Nanobody design review for a DUF7674 family protein

The starting design was a 117-residue nanobody (VHH), modelled against a DUF7674 family protein from Actinomycetes. The target sequence may represent only one domain of that protein.

Target: MKNETEQFVTNLVQEFPSLRPILAESLEDNFGEMLPHLVMSDIVRWLANRSLQDRGLAGAILSWLESAYGEGSNEVQELIVVSGVEMIPDPGDPGSYLRDLLGPQLRATDPWRGTSKCEDE

Starting nanobody: QVQLQESGGGLVQPGGSLRLSCAASGSSGIIIAMGWYRQAPGKQRELVAAITYLGKTKYADSVKGRFTISRDNAKNTVYLQMNSLKPEDTAVYYCTARYLGSEGDYWGQGTQVTVSS

Predicted complex (target, then binder):
Amino acid sequence: MKNETEQFVTNLVQEFPSLRPILAESLEDNFGEMLPHLVMSDIVRWLANRSLQDRGLAGAILSWLESAYGEGSNEVQELIVVSGVEMIPDPGDPGSYLRDLLGPQLRATDPWRGTSKCEDE
Amino acid sequence: QVQLQESGGGLVQPGGSLRLSCAASGSSGIIIAMGWYRQAPGKQRELVAAITYLGKTKYADSVKGRFTISRDNAKNTVYLQMNSLKPEDTAVYYCTARYLGSEGDYWGQGTQVTVSS
């Protein structure tokens, strides 16, 4: 029986076929079991390593996730935030450009938003 | 109604240790970040340490190597282990929590830490 987060990951990979190898490797490594939080974190790590040529793809995926967050159940929202947004590299680290591609809803879920001195200004 | 309950503050001699705890209750949502701020008399409130749901941490430079933040996601509780305490660590320490989807952070009432001979 496929649960809501498994179906969500399936839909994401169907929308963006470049992600199919990530899902396939995860299934192989986990004996055919879909682990949505692991797949989501693997996708973000993969995007973090592709900053030179694939910012358009990264932007499209993050835009799709923004829409899905707004329409999603609590479980889908949790998946996107804790295994997606939180996996984005910290400012100053390679791959942090993904932070600049977040839409307004996902930007508001960034766990580091508002922890700097600049928030009080 | 979210409530943050701090404990573990008190009076300690320089070089001593304290462990602060803060338990969040009143919501079934996930807490994407928890942290500790402090405010000494006449000074601005400053970040001491913060920790994400996955365990990424940040520390103020003034406490690195002496303080350790940790959290228990099952108990919605954050801890601050404070070692090698100095008089300049004297402040009211505030627990914070950011829930998924909230506009801002929730704050505890604060617990006094006093480091004095």
């Amino acid at each position: 029986m496929k649960n809501e987060t498994e179906q969500f990951v399936t839909n994401l990979v169907q929308e963006f076929p470049s992600l199919r190898p990530i899902l396939a490797e995860s299934l192989e490594d986990n004996f055919g079991e879909m682990l949505p939080h692991l797949v989501m974190s693997d996708i973000v790590r993969w995007l973090a390593n592709r900053s030179l040529q694939d910012r358009g793809l990264a932007g499209a995926i993050l835009s799709w996730l923004e829409s899905a967050y707004g329409e999603g159940s609590n479980e889908v929202q949790e998946l996107i935030v804790v295994s997606g947004v939180e996996m984005i590299p910290d400012p100053g680290d390679p791959g942090s450009y993904l932070r600049d591609l977040l839409g307004p809803q996902l930007r508001a879920t960034d766990p580091w938003r508002g922890t700097s001195k600049c928030e009080d200004e | 109604q979210v409530q943050l309950q701090e404990s573990g503050g008190g009076l300690v001699q320089p070089g001593g240790s304290l462990r602060l705890s803060c338990a969040a209750s009143g919501s079934s949502g996930i807490i994407i970040a928890m942290g500790w701020y402090r405010q000494a008399p006449g000074k601005q409130r400053e970040l001491v340490a913060a920790i994400t749901y996955l365990g990424k941490t940040k520390y103020a430079d003034s406490v690195k190597g002496r303080f350790t933040i940790s959290r228990d996601n099952a108990k919605n509780t954050v801890y601050l282990q404070m070692n090698s305490l100095k008089p300049e660590d004297t402040a009211v320490y505030y627990c914070t929590a950011r829930y998924l989807g909230s506009e801002g952070d929730y704050w505890g009432q604060g617990t006094q830490v006093t480091v004095s001979s």

Residues are numbered sequentially along each chain, without an antibody numbering scheme. All structures were computed, and every change in binding reflects how a structure prediction rated the variant's interface, with nothing measured.

The nanobody sat across a helical surface of the target and the loops beside it. In CDR1, I30, I32 and A33 rested against target E78, T109 and P111, respectively. CDR2 gathered around target E86, with hydrogen bonds from the T52 side chain and the L54 backbone, while K56 bonded to the E86 backbone and formed a salt bridge with target D90. Binder Y53 lay against target V82, and binder A50 and K58 against target W112. In CDR3, R98 reached the target loop running from D110 to R113, and L100 nestled among target Y69, Q77, V81 and T109. Each trial mutated the best design so far, called the incumbent, and was compared with it.

Trial 1. T52S in CDR2 and R98N in CDR3 together made a poorer predicted binder. Binder T52 had hydrogen-bonded to target E86 and touched P111 and W112. Binder R98 had bonded to the backbone of target D110 and R113, although this put its positive charge near that of R113. Serine keeps the hydroxyl, whereas asparagine is much shorter than arginine and may have fallen short of the loop. The variant could not be placed reliably, and the loss could not be assigned to either mutation. The starting design remained the incumbent.

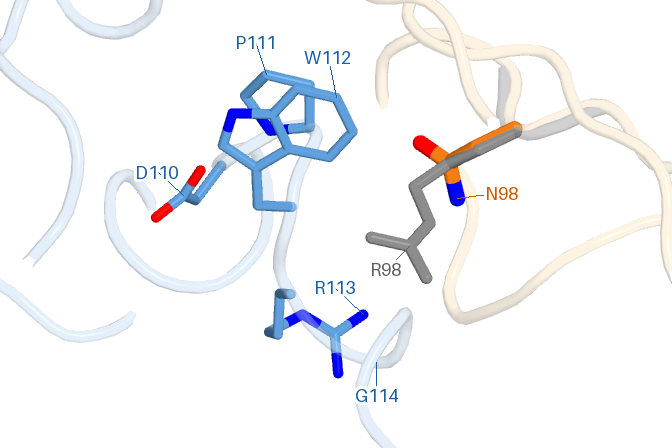
R98N near target D110, P111, W112 and R113, with the variant laid onto the earlier pose, the old side chain in gray, the new one in orange and target residues in blue. Dashes in these pictures mark polar contacts in a single prediction; the text follows the consensus of the predictions, so the two can differ.

Trial 2. A33L in CDR1 and E103L in CDR3 gave a predicted gain. Binder A33 had touched only target P111, but the longer leucine reached W112 as well, and binder I32 moved from target T109 to P111. Binder E103 had only grazed target R113, and its replacement made no lasting contact. Extra nonpolar surface against the proline and tryptophan rings seemed the likelier explanation, though neither mutation was tested alone. Both were carried forward.

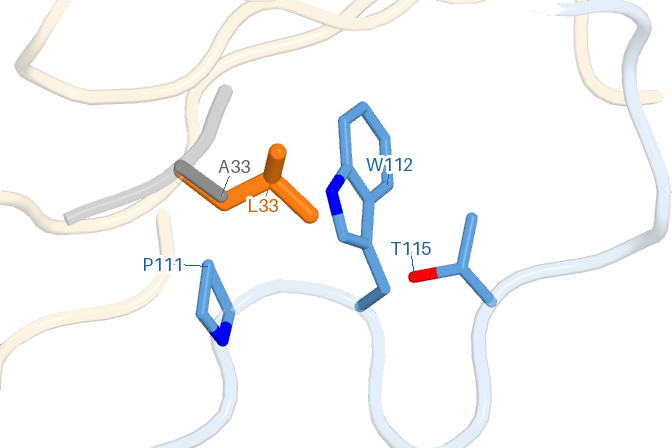
A33L beside target P111, W112 and T115.

Trial 3. With T52A in CDR2 and L100I in CDR3, predicted affinity was much lower. Alanine removed the hydroxyl through which binder T52 bonded to target E86. Isoleucine kept position 100 nonpolar but moved the branch closer to the backbone, which may have spoiled the fit leucine had against target E78, V81 and T109. Either could have been responsible, and the prediction offered no dependable arrangement to inspect. Neither was kept.

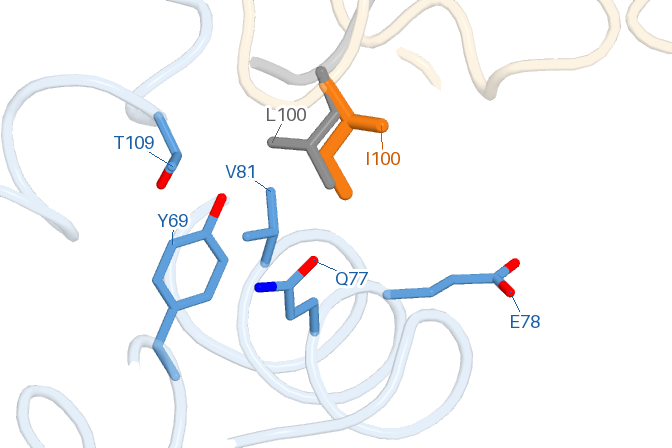
L100I with target Y69, Q77, E78, V81 and T109.

Trial 4. The CDR2 mutations T52Y and L54R brought a large predicted loss. Binder T52 had occupied a spot between target E86, P111 and W112, where a tyrosine ring would probably be crowded. Binder L54 had leaned on target E86 and M87 while its backbone bonded to E86. Arginine could in principle pair with that glutamate, but it gives up leucine's compact nonpolar shape. With no trustworthy binding mode for the variant, these remained conjectures, and the incumbent stood.

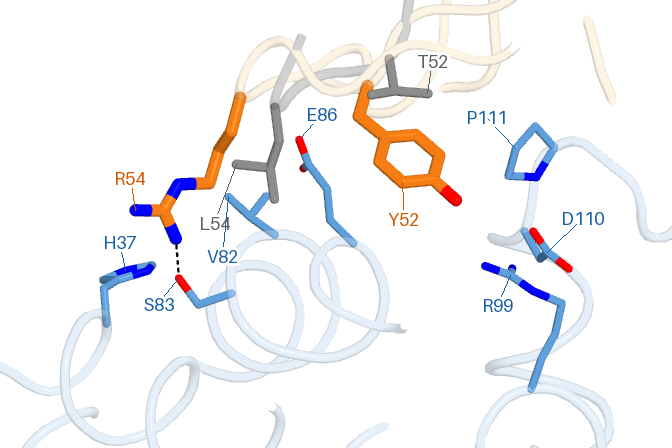
T52Y and L54R with target residues including V82, E86, R99 and P111.

Trial 5. Y53H and K58Y, both in CDR2, produced a much poorer predicted binder. Binder Y53 had covered target V82, a nonpolar contact that the smaller, more polar histidine might serve less well. Binder K58 had lain along target W112, and tyrosine replaced its flexible chain with a rigid ring. Aromatic rings can stack with tryptophan, but this variant's position on the target was too uncertain to show any such contact. The pair was dropped without either mutation being isolated.

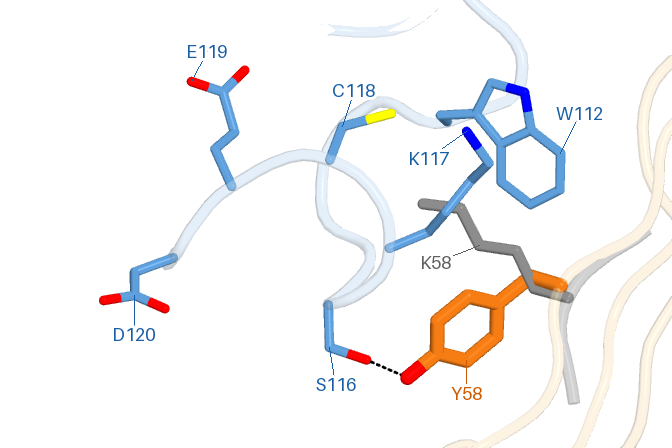
K58Y with target W112 and the stretch from S116 to D120.

Trial 6. After Y53K in CDR2 and R98G in CDR3, predicted affinity was far lower. Lysine put a charge where binder Y53 had met target V82. Glycine ended the closeness of like charges between binder R98 and target R113, but it also removed the arginine's hydrogen bonds to the backbone of P111 and R113 and left no side chain to fill the space. The prediction did not settle on a credible complex, so the two effects could not be separated. The incumbent was unchanged.

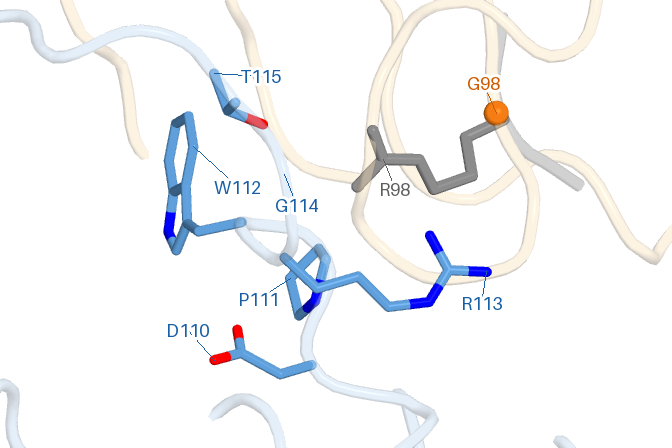
R98G near target D110, P111, W112 and R113, with the variant laid onto the earlier pose.

Trial 7. R98M alone, in CDR3, gave a large predicted gain. The arginine's hydrogen bonds to the target backbone disappeared, and methionine settled against target A108 and T109 as the whole nanobody shifted. Binder I32 left target P111 for V81 and T109, the backbone of binder Y53 gained a hydrogen bond to target E86, and binder L33 and A50 lost touch with W112. Methionine probably helped by removing the repulsion from target R113 while supplying a long nonpolar chain. Asparagine and glycine had removed the charge without supplying such a chain, though both had been paired with other mutations. R98M joined the incumbent.

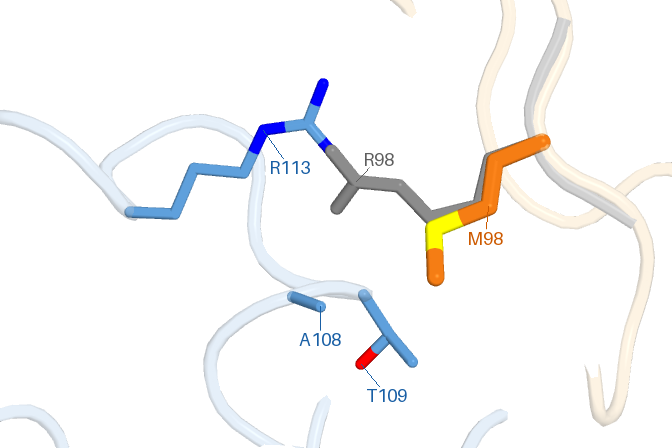
R98M with target A108, T109 and R113, the old binder laid onto the new pose.

Trial 8. I32P in CDR1 was a far poorer predicted binder. Binder I32 had bridged target V81 and T109 with its branched nonpolar side chain. Proline has less reach, lacks a backbone NH and restricts the loop's shape, so it may have disturbed both that contact and the rest of CDR1. No reliable placement emerged to distinguish these explanations, and isoleucine stayed.

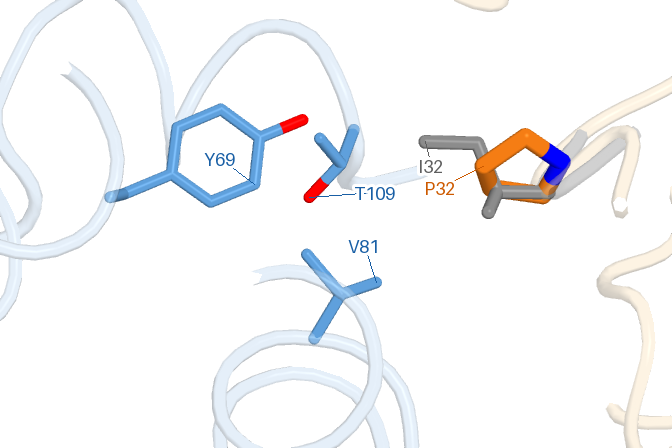
I32P near target Y69, V81 and T109, with the variant laid onto the earlier pose.

Trial 9. T52S and K58N in CDR2 resulted in higher predicted affinity. Binder S52 preserved the hydrogen bond to target E86 and the contact with P111. Binder K58 had simply rested against target P111 and W112, whereas asparagine kept those contacts and added hydrogen bonds to W112 and the P111 backbone. Binder L33 gained contact with target D110 and R113, and A50 with P111, while binder K56 eased away from target D90 and M98 from T109. The amide's new bonds were a plausible source of the gain, but the mutations were not separated. Serine was evidently acceptable in this setting, which cast some suspicion on R98N in trial 1. Both mutations were carried forward.

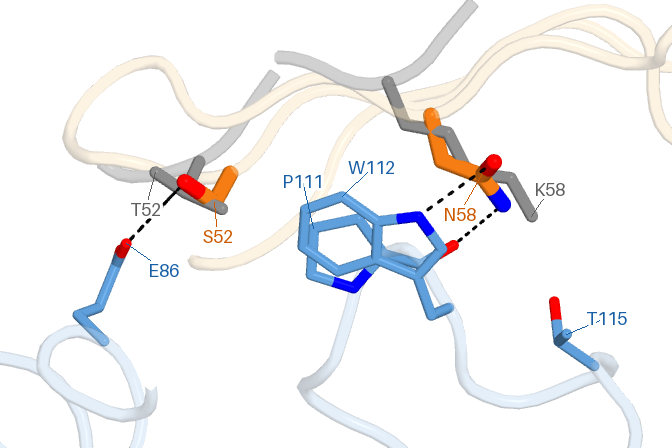
K58N and T52S with target E86, P111, W112 and T115.

Trial 10. L33Y in CDR1 led to a predicted loss. Tyrosine touched the same target residues as leucine had, namely D110, P111 and R113, so the contacts did not explain the result. The broad ring may have fitted this loop less comfortably than a medium-sized aliphatic chain. Leucine was retained.

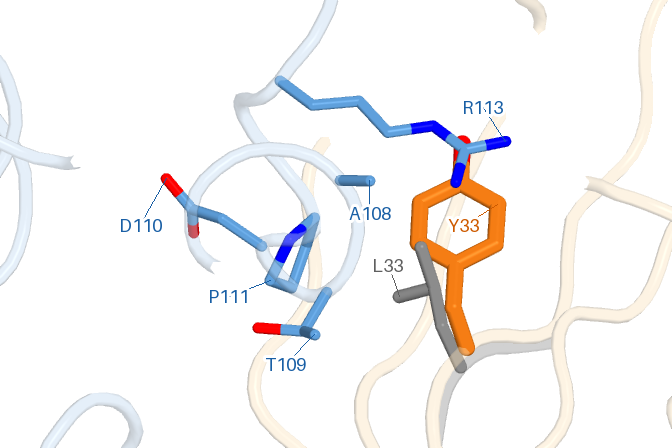
L33Y with target A108, T109, D110, P111 and R113.

Trial 11. T57S in CDR2 left predicted affinity essentially unchanged. Binder T57 only brushed target W112, and serine did the same. Removing a methyl group at the margin of the interface apparently mattered little, and the incumbent kept its threonine.

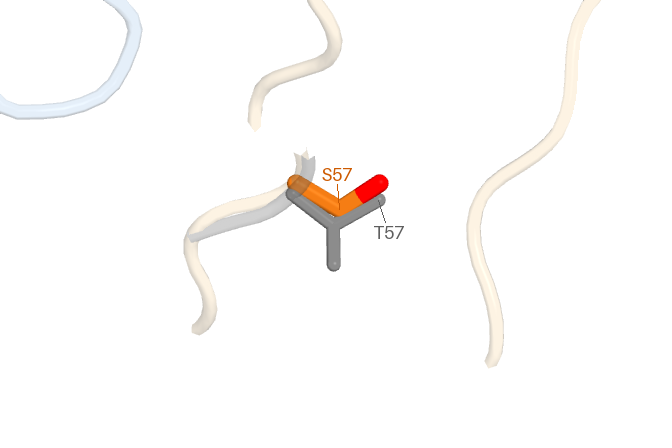
T57S, with no target residue close enough to be drawn.

Trial 12. Combining L33Y in CDR1 with S52R in CDR2 made a much poorer predicted binder. Binder L33 had lain against target D110, P111 and R113, and binder S52 had bonded to E86 beside P111. This variant could not be positioned with confidence. Since L33Y alone had cost less and kept its contacts, the arginine probably added to the damage. Its charge complements target E86, but its length seemed ill suited to a site served by serine or threonine. Both mutations were discarded.

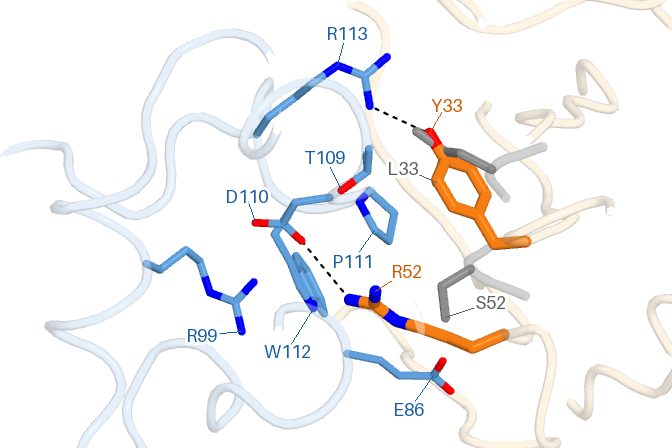
L33Y and S52R with target residues including E86, D110, P111, W112 and R113.

Trial 13. N58S in CDR2 and G101Y in CDR3 caused a large predicted loss. Serine was probably too short to reproduce the hydrogen bonds from binder N58 to target P111 and W112. Binder G101 had bonded through its backbone to target Y69, and a bulky side chain might have prevented that close approach or changed the loop's shape. The modelled complex was too uncertain to show which mattered more. The incumbent was kept.

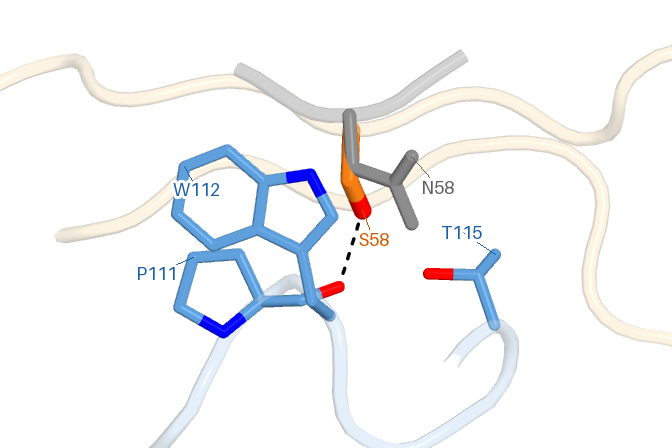
N58S beside target P111, W112 and T115.

Trial 14. With L100E in CDR3, predicted affinity was sharply lower. Binder L100 had filled a patch formed by target Y69, Q77, E78 and V81. Glutamate would bring a negative charge against the nonpolar surfaces of Y69 and V81 and next to the acidic E78, a likely reason why no convincing binding mode was found. Together with the isoleucine in trial 3, this suggested that shape might matter here as well as polarity. Leucine remained.

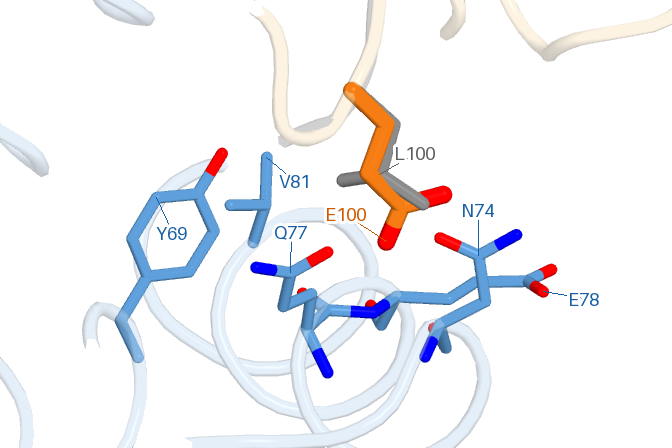
L100E among target Y69, N74, Q77, E78 and V81, with the variant laid onto the earlier pose.

Trial 15. I32H in CDR1 yielded a far poorer predicted binder. Histidine kept isoleucine's contacts with target V81 and T109 and added hydrogen bonds to E86 and the T109 backbone. Elsewhere, however, the backbone of binder Y53 lost its bond to target E86, and binder L100 lost contact with Q77. The polar ring may have competed with CDR2 for E86 while suiting V81 less well. New hydrogen bonds were no guarantee of a better interface, and the mutation was not adopted.

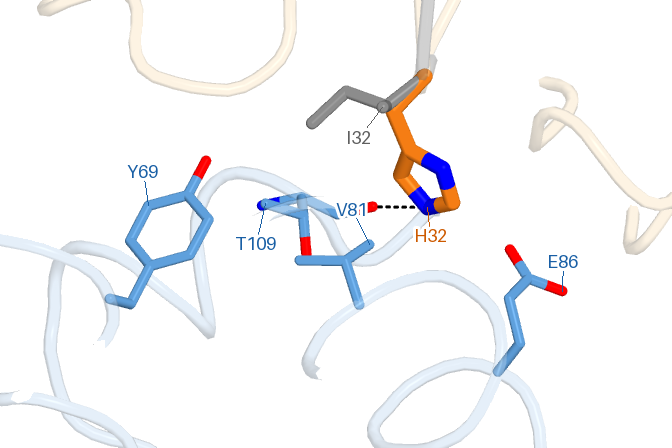
I32H with target Y69, V81, E86 and T109.

Trial 16. K56T in CDR2 came out as a predicted loss. Binder K56 had hydrogen-bonded to the backbone of target E86 and I88 and formed a salt bridge with D90. Threonine kept only the contact with target W112. It also removed a positive charge from near target R99, but that relief apparently did not make up for the missing bonds. Lysine was kept.

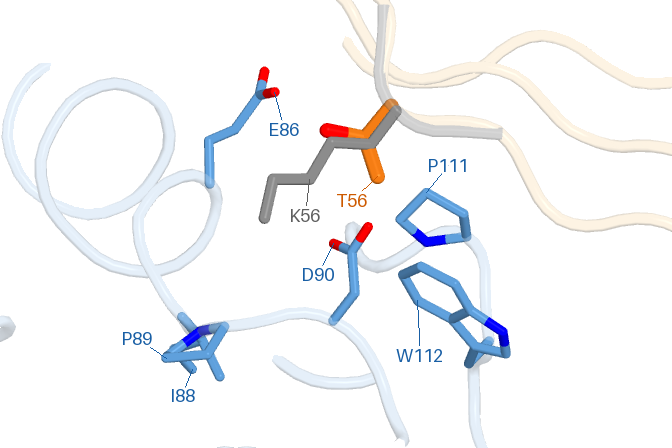
K56T with target E86, I88, P89, D90, P111 and W112.

The best design overall was the incumbent from trial 9, carrying A33L, T52S, K58N, R98M and E103L. It was a far better predicted binder than the starting nanobody, and its interface was modelled with confidence.

Final nanobody: QVQLQESGGGLVQPGGSLRLSCAASGSSGIIILMGWYRQAPGKQRELVAAISYLGKTNYADSVKGRFTISRDNAKNTVYLQMNSLKPEDTAVYYCTAMYLGSLGDYWGQGTQVTVSS

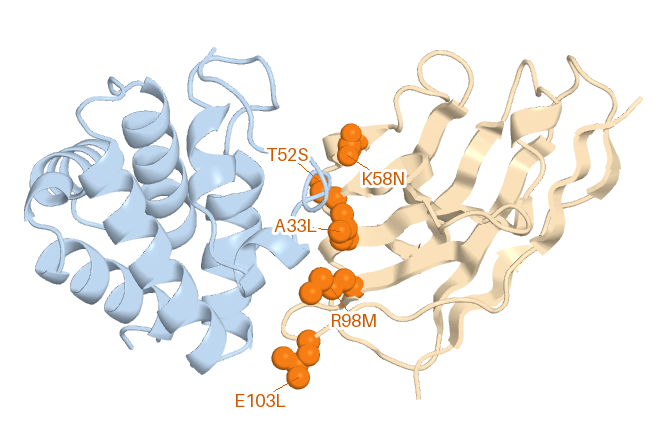
The whole final complex, with the target in pale blue, the binder in pale orange and the side chains that differ from the start as orange spheres.

On the target's helical surface, the predictions favored nonpolar side chains: leucine at binder position 100 against Y69, Q77, E78 and V81, isoleucine at 32 across V81 and T109, and methionine at 98 against A108. The methionine was the clearest single improvement. Around target E86, they favored a small hydroxyl side chain at binder position 52, backbone hydrogen bonds from 53 and 54, and a lysine at 56 long enough to reach the target backbone and D90.

Along the target loop from D110 to R113, the preferred design had leucine at binder position 33 and asparagine at 58, although both had arrived with a second mutation. Binder Y37 in the framework and D105 in CDR3 also engaged target R113, through a hydrogen bond and a salt bridge, but neither was varied.

The predictions argued against arginine at binder position 98, glutamate at 100, proline or histidine at 32, tyrosine at 33 and threonine at 56. Bulky residues at 52 and 101, and replacements for Y53 or L54, also fared badly, but only in paired mutations, so those warnings were less certain.